# Shaping an antibody interface against MazF

The target was MazF from Halobacteria, an mRNA interferase, meaning an enzyme that cleaves messenger RNA. Its site combined a largely hydrophobic surface of strands with flexible-looking loops rich in acidic residues.

Target sequence: MSSVSRGDVVWVTFPDPDDIPDEEFENPHPAVVVQNDTRNQRYDTTIVAPLTTSQDSPEEFADVAVPSTSEGVEEDSIAKLGMLSTVSVPGRIMDQSENSDVWKMGELSASKMNEIEARLEVLLGIA

Starting antibody Fv: VH: QVQLQQSGSELVRPGASVKLSCKASGYNIKLFNMHWVKQRPGQGLEWIGTIYPWRGKTYYDEKFKNKATLTVDTSSSTAFMQLSSLTSEDSAVYFCTRPSLYSGYGLGNHYWGQGTLVTVSA VL: QAVVTQESALTTSPGETVTLTCRSSTGAVTDKRYANWVQEKPDHFFTGLIGDTKNRLPGVPARFSGSLIGHKAALTITGAQTEDESVYFCALYRKKLNVFGGGTKLTVL

Folding the sequences together gives this model.
């Protein structure tokens, strides 16, 4: 099973499809890995920030634009840094058990990840 | 680029079956649901059903539950719709369509195939 | 059984703002995920415009917007162009059912 890396844009699944009500998310959902790689390599969990459409009403500080022209995403996106989640890599990251690279949409640039890191320091009360 | 390439037109006899294909490129077909839509000549659109490939589930409009069967072959990146017991009412253009990336409930019809004409003639 | 109703035809002129509407026979359209708008150009060339009622889809010109007006979904074209002459379908989702309207033919003269 491959480890995820900081900056990867991964497909996250919802648990148990037999329990999905009519009003739940029905597709895998993209998210960016923000956990450092020392922990990504050591543990079966990682921390992700979900991506959403650039058309949503952005929160001024907690939302970081992720343009598809410069970043490894299919569409212009917003990283929602106010909605961090810890997820199980083998249980929640799409397709870890298959012969392919389906689990990863792409990756963010170092410049974008530095921007995200700076915002997270403030949001988490470190700076 | 996301592209959906559908198989060529079909001329079939009443009572036969036909299997239409929709080849996805530019993304992994397992990651998104796929809708199938019918358009009769000079008429509007009818939703036939939806397949969710990563979980292997299908949902059909009641009118099509005994007419259409949806499948996906992930190794060939191809979605299929089989239409059975064909009648003249089944003569139409059939489309596959995929939602956009952030369609939260899988409803969008953003990317469309070019359509497959099915003609049922004695 | 739900019926989704659209205007059968509308006429506008280049530069004008036009609004197409879409309603369900079984209830009000809400702002949660229910309406999609699709453009059909000649020879079955379909393009998605709006998803989840208000979300303009990637690559769609900014003159297209989706909204709710009263109990109906609406597609507004602000500053119509001659290339916007098309048939526009809405689709409404409710309780796992996806129902298309009959389509609105927009003429731009």
């Amino acid at each position: 099973m491959s480890s995820v890396s900081r900056g990867d844009v991964v497909w996250v699944t919802f648990p148990d499809p037999d329990d999905i009500p009519d009003e739940e998310f029905e597709n895998p959902h993209p998210a960016v890995v923000v956990q450092n790689d020392t922990r990504n390599q050591r543990y079966d969990t990682t921390i992700v920030a979900p991506l959403t459409t650039s058309q949503d009403s952005p929160e001024e500080f907690a939302d970081v634009a992720v343009p598809s022209t410069s970043e490894g995403v299919e569409e212009d996106s917003i990283a929602k840094l106010g909605m961090l989640s810890t997820v199980s890599v083998p249980g929640r990251i799409m397709d870890q058990s298959e012969n392919s690279d389906v689990w990863k949409m792409g990756e963010l640039s170092a410049s974008k990840m530095n921007e995200i890191e700076a915002r997270l320091e403030v949001l988490l009360g470190i700076a | 680029q996301v592209q959906l390439q559908q198989s060529g037109s079909e001329l079939v006899r009443p009572g036969a079956s036909v299997k239409l294909s929709c080849k996805a490129s530019g993304y992994n077909i397992k990651l998104f649901n796929m809708h199938w839509v019918k358009q009769r000549p000079g008429q509007g659109l009818e939703w036939i059903g939806t397949i969710y490939p990563w979980r292997g589930k299908t949902y059909y409009d009641e009118k099509f539950k005994n007419k259409a069967t949806l499948t996906v072959d992930t190794s060939s990146s191809t979605a299929f719709m089989q239409l059975s017991s064909l009648t003249s009412e089944d003569s139409a253009v059939y489309f596959c369509t995929r939602p956009s990336l952030y369609s939260g409930y899988g409803l969008g019809n953003h990317y469309w195939g070019q359509g497959t004409l099915v003609t049922v003639s004695a | 059984q739900a019926v989704v109703t659209q205007e059968s035809a509308l006429t506008t002129s280049p530069g004008e703002t036009v609004t197409l509407t879409c309603r369900s026979s079984t209830g009000a359209v809400t702002d949660k995920r229910y309406a999609n708008w699709v453009q059909e150009k000649p020879d079955h060339f379909f393009t998605g415009l709006i998803g989840d009622t208000k979300n303009r889809l990637p690559g769609v010109p900014a003159r297209f917007s989706g909204s709710l007006i009263g109990h109906k979904a609406a597609l507004t074209i602000t500053g119509a162009q001659t290339e916007d002459e098309s048939v526009y379908f809405c689709a409404l989702y409710r309780k796992k059912l996806n129902v298309f309207g009959g389509g609105t033919k927009l003429t731009v003269l």

Every structure and effect described here was computed, with outcomes judged by scoring a predicted interface, and none was measured. H: and L: mark the antibody's heavy and light chains, numbered sequentially, while unprefixed residues belong to the target. Each trial mutated the incumbent, the best design up to that point, and was compared with it.

## CDR-H2 and the surrounding loops

The first trial, H:R55K, changed a CDR-H2 arginine that had no consistent contact with the target. Predicted binding was essentially unchanged, and the starting design remained the incumbent. The lysine only grazed Phe25, so swapping one positive side chain for another probably mattered little in this pose.

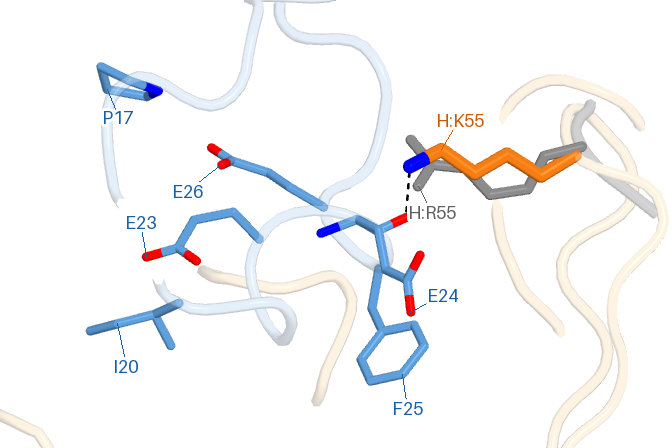
H:R55K near Glu24, Phe25 and Glu26, with the old side chain gray, the new one orange and target residues blue. Here and below, any dashes link polar atoms that lie close in one sampled model; only those that persist from model to model count as bonds in the text.

Next came H:L31N/H:Y52Q/L:N55Y. H:Leu31 had packed against Trp11 and Met94, H:Tyr52 had rested on Glu26 and hydrogen-bonded to it, and L:Asn55 had brushed Thr53 and Gln55. The variant outperformed the start in silico and became the incumbent.

In a shifted pose, H:Asn31 still packed on Trp11 and hydrogen-bonded to Gln96, while H:Gln52 hardly reached Phe25 and Glu26. L:Tyr55 lay against Thr53 and Gln55 and hydrogen-bonded to Asp56, and neighbouring L:Arg56 gained a backbone hydrogen bond to Gln55. Greater light-chain involvement may have helped, but the three mutations could not be credited separately.

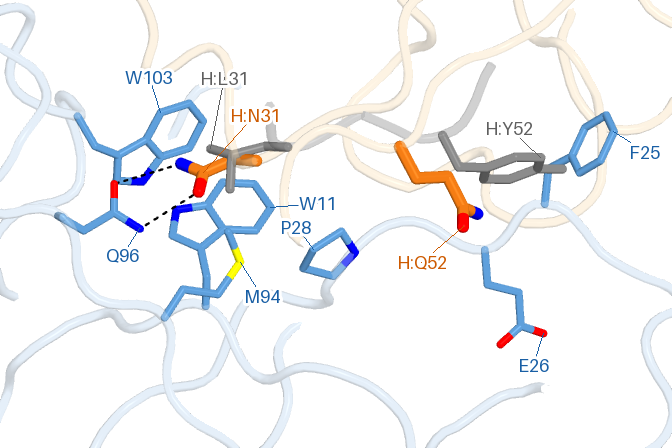
H:L31N and H:Y52Q beside Trp11, Glu26, Met94 and Gln96.

H:W54Y/H:H110R replaced a tryptophan that lay across Glu26, Asn27, Pro28 and Met94, and a CDR-H3 histidine with no steady partner. This brought a predicted gain, and both mutations were carried forward. H:Tyr54 kept the packing on Pro28 and Met94 and added a hydrogen bond to the Glu26 backbone, while H:Arg110 formed a salt bridge with Glu75. Either polar contact, or both, may have outweighed the few contacts lost elsewhere.

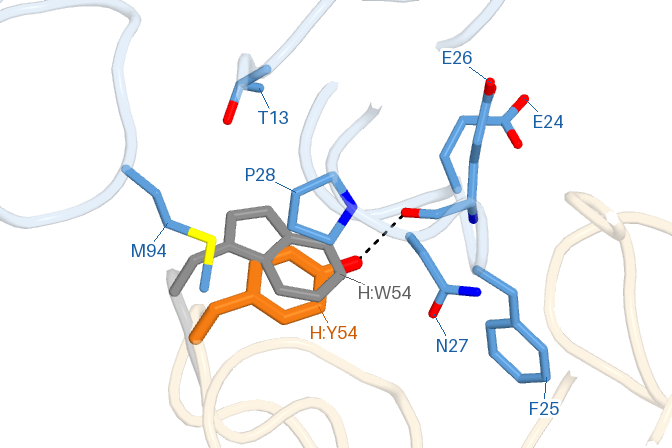
H:W54Y near Glu26, Asn27, Pro28 and Met94.

## CDR-H3 and the strand surface

H:L101K put a charge in place of a leucine that packed against Trp11, Pro30, Glu75 and Met105, with its backbone hydrogen-bonded to Glu75. Predicted binding was reduced. The lysine reached Glu74 for a salt bridge, but kept only Trp11 of the former packing partners, and the pose shifted. The new charge pair probably could not make up for the leucine's close hydrophobic fit.

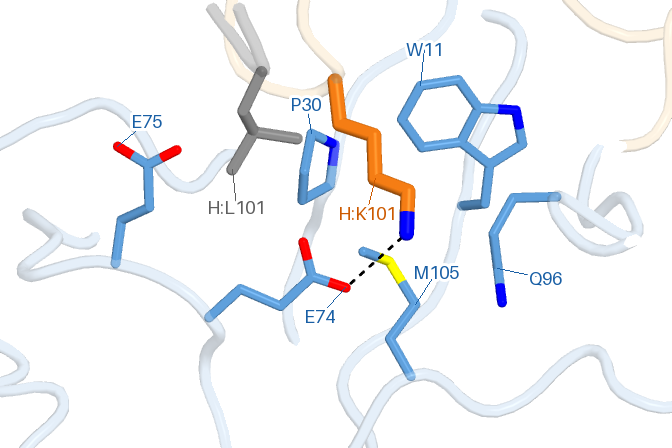
H:L101K among Trp11, Pro30, Glu74, Glu75 and Met105.

In H:Y102Q/L:Y93F, two tyrosines changed. H:Tyr102 had packed on Pro30, Leu51, Thr52, Thr53, Glu75 and Ser77 and hydrogen-bonded to Ser77, whereas L:Tyr93 had only skimmed Glu23 and Phe25. The variant underperformed by a wide margin in silico, and no reliable complex was predicted. Losing the well-embedded heavy-chain ring was the likelier cause, though the trial did not isolate it.

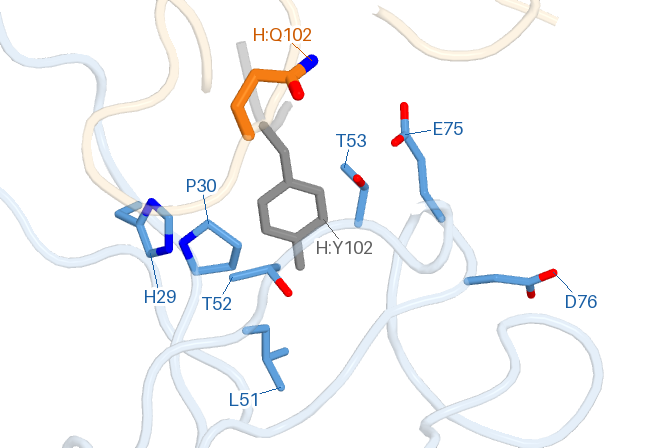
H:Y102Q near Pro30, Leu51, Thr52 and Thr53.

H:N28K/H:G104Y enlarged an asparagine resting on Val102 and a glycine that lightly touched Glu26 and Asn27. The result was expected to be a weaker binder. H:Lys28 packed on Trp103, and H:Tyr104 met Phe25 and His29, hydrogen-bonding to the histidine. Other contacts appeared too, while H:Asn31 lost a hydrogen bond to the Val102 backbone. The contacts did not readily explain the loss, a reminder that a busier interface need not be a better one.

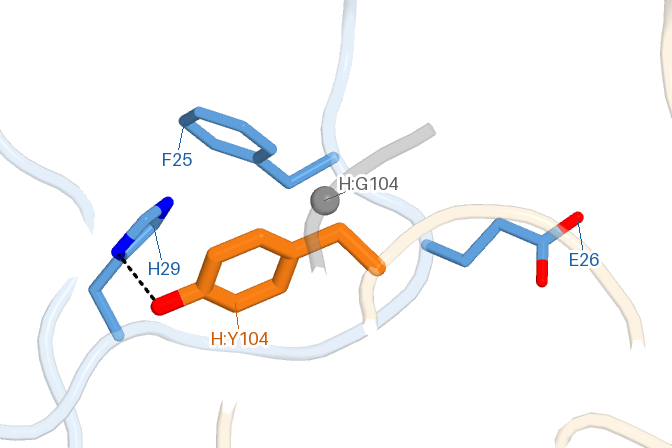
H:G104Y beside Phe25, Glu26 and His29.

## Charged and polar positions across the heavy chain

H:N28Q/H:Y59V/H:R98Y altered the asparagine on Val102, a tyrosine without a stable contact in this incumbent, and an arginine salt-bridged to Glu74. The combination was predicted to be very harmful, and its placement on the target was too uncertain to interpret. Removing the partner of Glu74 was a plausible cause, but the other mutations may have contributed.

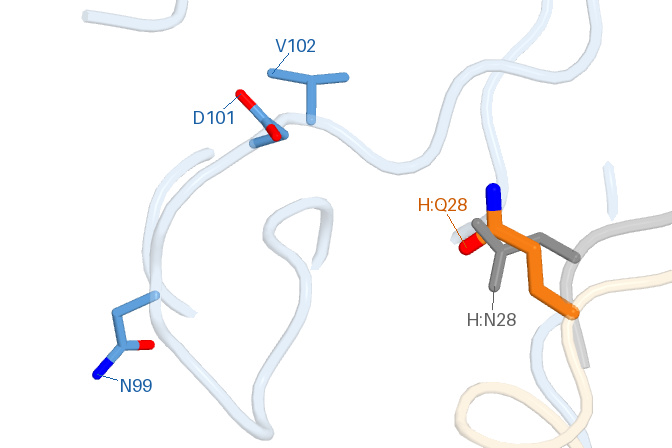
H:N28Q near Asn99, Asp101 and Val102.

H:Q52R/H:Y102R introduced two arginines, one for a glutamine with no persistent contact and one for the tyrosine spanning Pro30, Leu51 and Ser77. A large predicted loss followed, again without a dependable pose. Although the target was acidic, the surface under H:Tyr102 was mostly uncharged and probably suited a ring better. Either arginine could have been responsible.

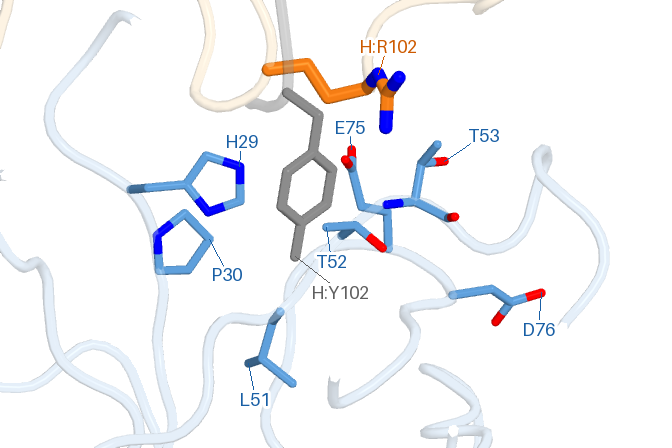
H:Y102R near Pro30, Leu51, Thr53 and Glu75.

The trial of H:K57R/H:S103K involved a lysine that then had no steady partner and a serine just touching Asn27. Predicted binding was sharply reduced, and the model could not place the antibody with confidence. A long lysine beside H:Tyr102 may have crowded the loop, but no contacts were available to support that reading.

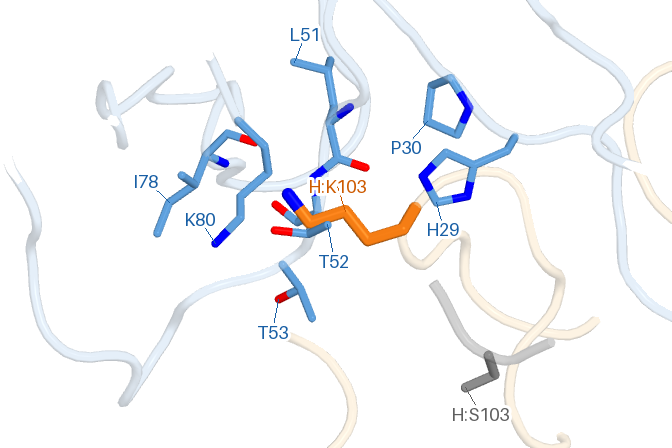
H:S103K laid onto the incumbent's pose, near His29, Pro30, Leu51 and Lys80.

## Along CDR-H3 and across to CDR-H2

H:L101P/L:N98M changed the leucine on Trp11, Pro30, Glu75 and Met105, together with a light-chain asparagine that made no regular contact. This variant was expected to be a much weaker binder. The proline packed on Trp11, Asn27 and Pro30 in a shifted pose, and L:Met98 found no partner. The backbone bond to Glu75 disappeared, as did the H:Tyr102 hydrogen bond to Ser77 and the H:Arg110 salt bridge. Proline restricts the backbone and lacks an amide hydrogen, so it may have reshaped the loop.

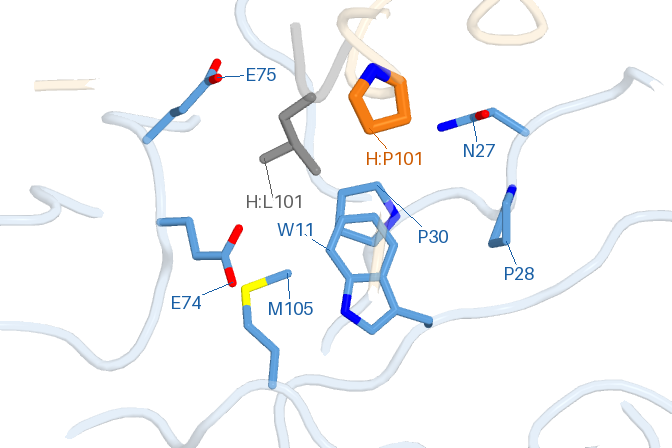
H:L101P among Trp11, Asn27, Pro30 and Glu75.

H:Y105I replaced a tyrosine that by then only grazed Glu24 and Glu26. Predicted binding was improved, making this variant the incumbent. The isoleucine itself merely brushed Phe25, but H:Arg55 now packed against Pro17 and Ile20. The benefit was probably indirect, with a smaller side chain perhaps letting CDR-H2 settle against the target.

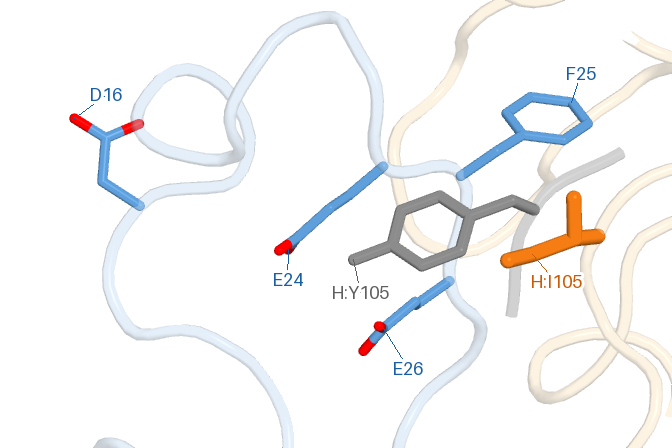
H:Y105I near Glu24, Phe25 and Glu26.

H:L101Y offered an aromatic ring where leucine still contacted Trp11, Pro30, Glu75 and Met105. It was predicted to be strongly harmful. The tyrosine retained all those partners, added Glu74 and hydrogen-bonded to the Glu75 backbone, although H:Arg55 lost Ile20. These contacts did not account for so large a loss. Together with the lysine and proline variants, the result suggested that leucine's particular size and shape mattered.

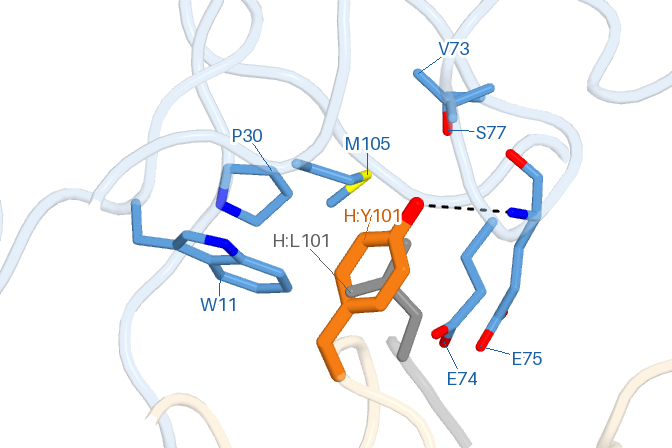
H:L101Y among Trp11, Pro30, Glu74, Glu75 and Met105.

H:N28F/H:Y59E/H:Y102M changed the residues lying on Val102, on Phe25 and across the surface from Pro30 to Ser77, respectively. The trio fell far short of the incumbent in silico. H:Phe28 packed on Gln96 and H:Glu59 stayed on Phe25. H:Met102 kept Pro30, Leu51, Thr52 and Thr53, but lost Glu75 and Ser77, including the hydrogen bond. Hydrophobic packing alone may have been insufficient there, though adding an acid near an acidic loop could also have hurt.

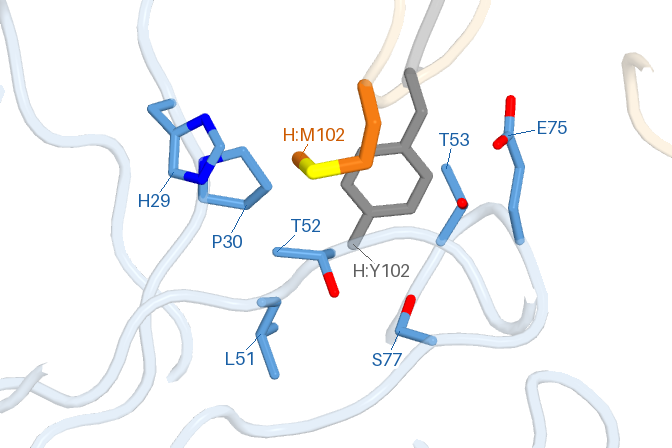
H:Y102M beside Pro30, Leu51, Thr53 and Ser77.

H:S100T added a methyl group to a serine in slight contact with Glu75. The predicted loss was large. Threonine only grazed Asn27 and Glu75, but elsewhere H:Lys30 lost its salt bridge with Glu98, H:Tyr54 left Asn27 and H:Arg55 left Ile20. Branching close to the backbone may have disturbed CDR-H3 and the way neighbouring loops sat.

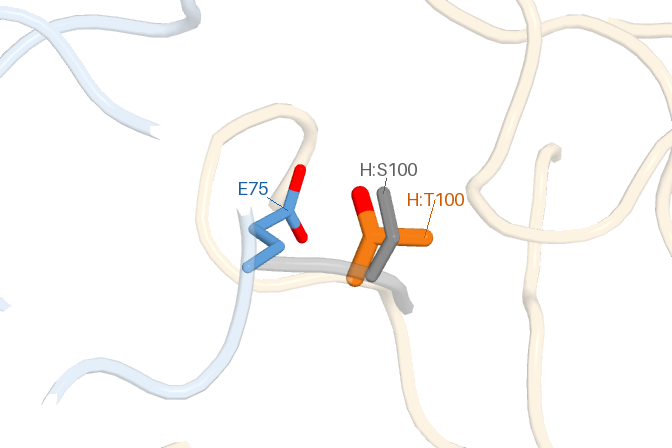
H:S100T beside Glu75.

H:Q52R, on its own, replaced a glutamine that lightly touched Phe25 and Glu26. Predicted binding was greatly reduced, with no trustworthy pose. The position had accommodated tyrosine, so charge or shape was a likelier problem than bulk alone. This also meant that the earlier double-arginine loss could not be assigned to H:Y102R.

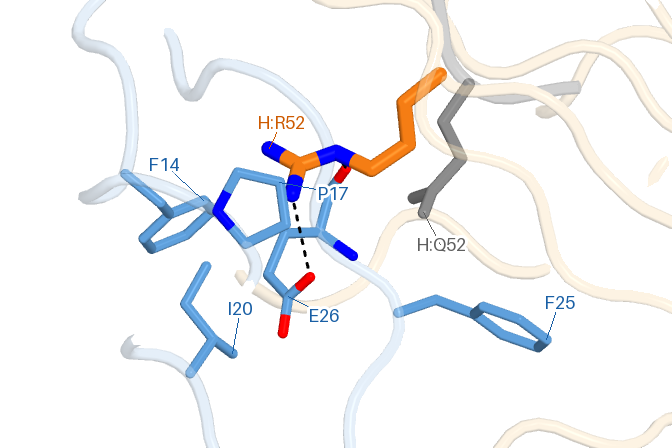
H:Q52R near Pro17, Ile20, Phe25 and Glu26.

## The assembled interface

The best design overall came from the H:Y105I trial and carried H:L31N/H:Y52Q/H:W54Y/H:Y105I/H:H110R/L:N55Y. It far outperformed the start in silico, although its predicted interface was only moderately confident.

Final sequences: VH: QVQLQQSGSELVRPGASVKLSCKASGYNIKNFNMHWVKQRPGQGLEWIGTIQPYRGKTYYDEKFKNKATLTVDTSSSTAFMQLSSLTSEDSAVYFCTRPSLYSGIGLGNRYWGQGTLVTVSA VL: QAVVTQESALTTSPGETVTLTCRSSTGAVTDKRYANWVQEKPDHFFTGLIGDTKYRLPGVPARFSGSLIGHKAALTITGAQTEDESVYFCALYRKKLNVFGGGTKLTVL

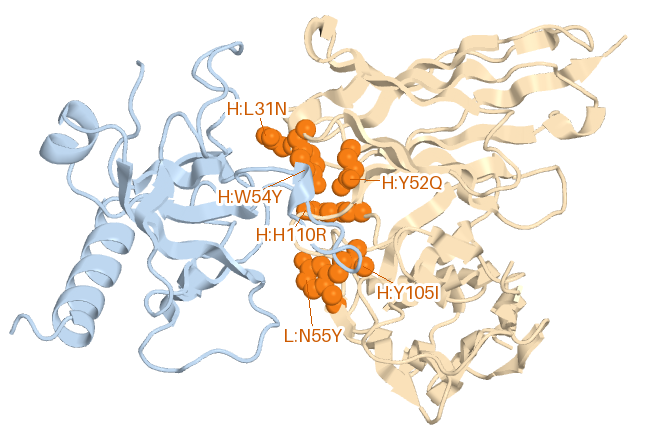
The final complex, with the target pale blue, the antibody pale orange and side chains that differ from the start as orange spheres.

## What this target wants

The predictions favored a CDR-H3 core with a medium-sized aliphatic side chain, H:Leu101, against Trp11, Pro30 and Met105. Beside it, H:Tyr102 supplied a ring for Pro30, Leu51, Thr52 and Thr53 and a hydroxyl for Ser77. Every variant replacing that tyrosine did much worse, though each carried other mutations.

Around this core, the favored design paired positive side chains with specific acids: H:Arg98 with Glu74, H:Arg110 with Glu75, H:Lys30 with Glu98 and H:Lys57 with Asp18. H:Asn31 and H:Phe32 covered Trp11, while tyrosines provided packing at H:54 on Pro28, H:59 and L:93 on Phe25, and L:55 on Thr53 and Gln55. Serine was preferred to threonine at H:100, and isoleucine to tyrosine at H:105.

The predictions argued against lysine, tyrosine and probably proline at H:101, against arginine at H:52, and against adding positive charge simply because the target is acidic.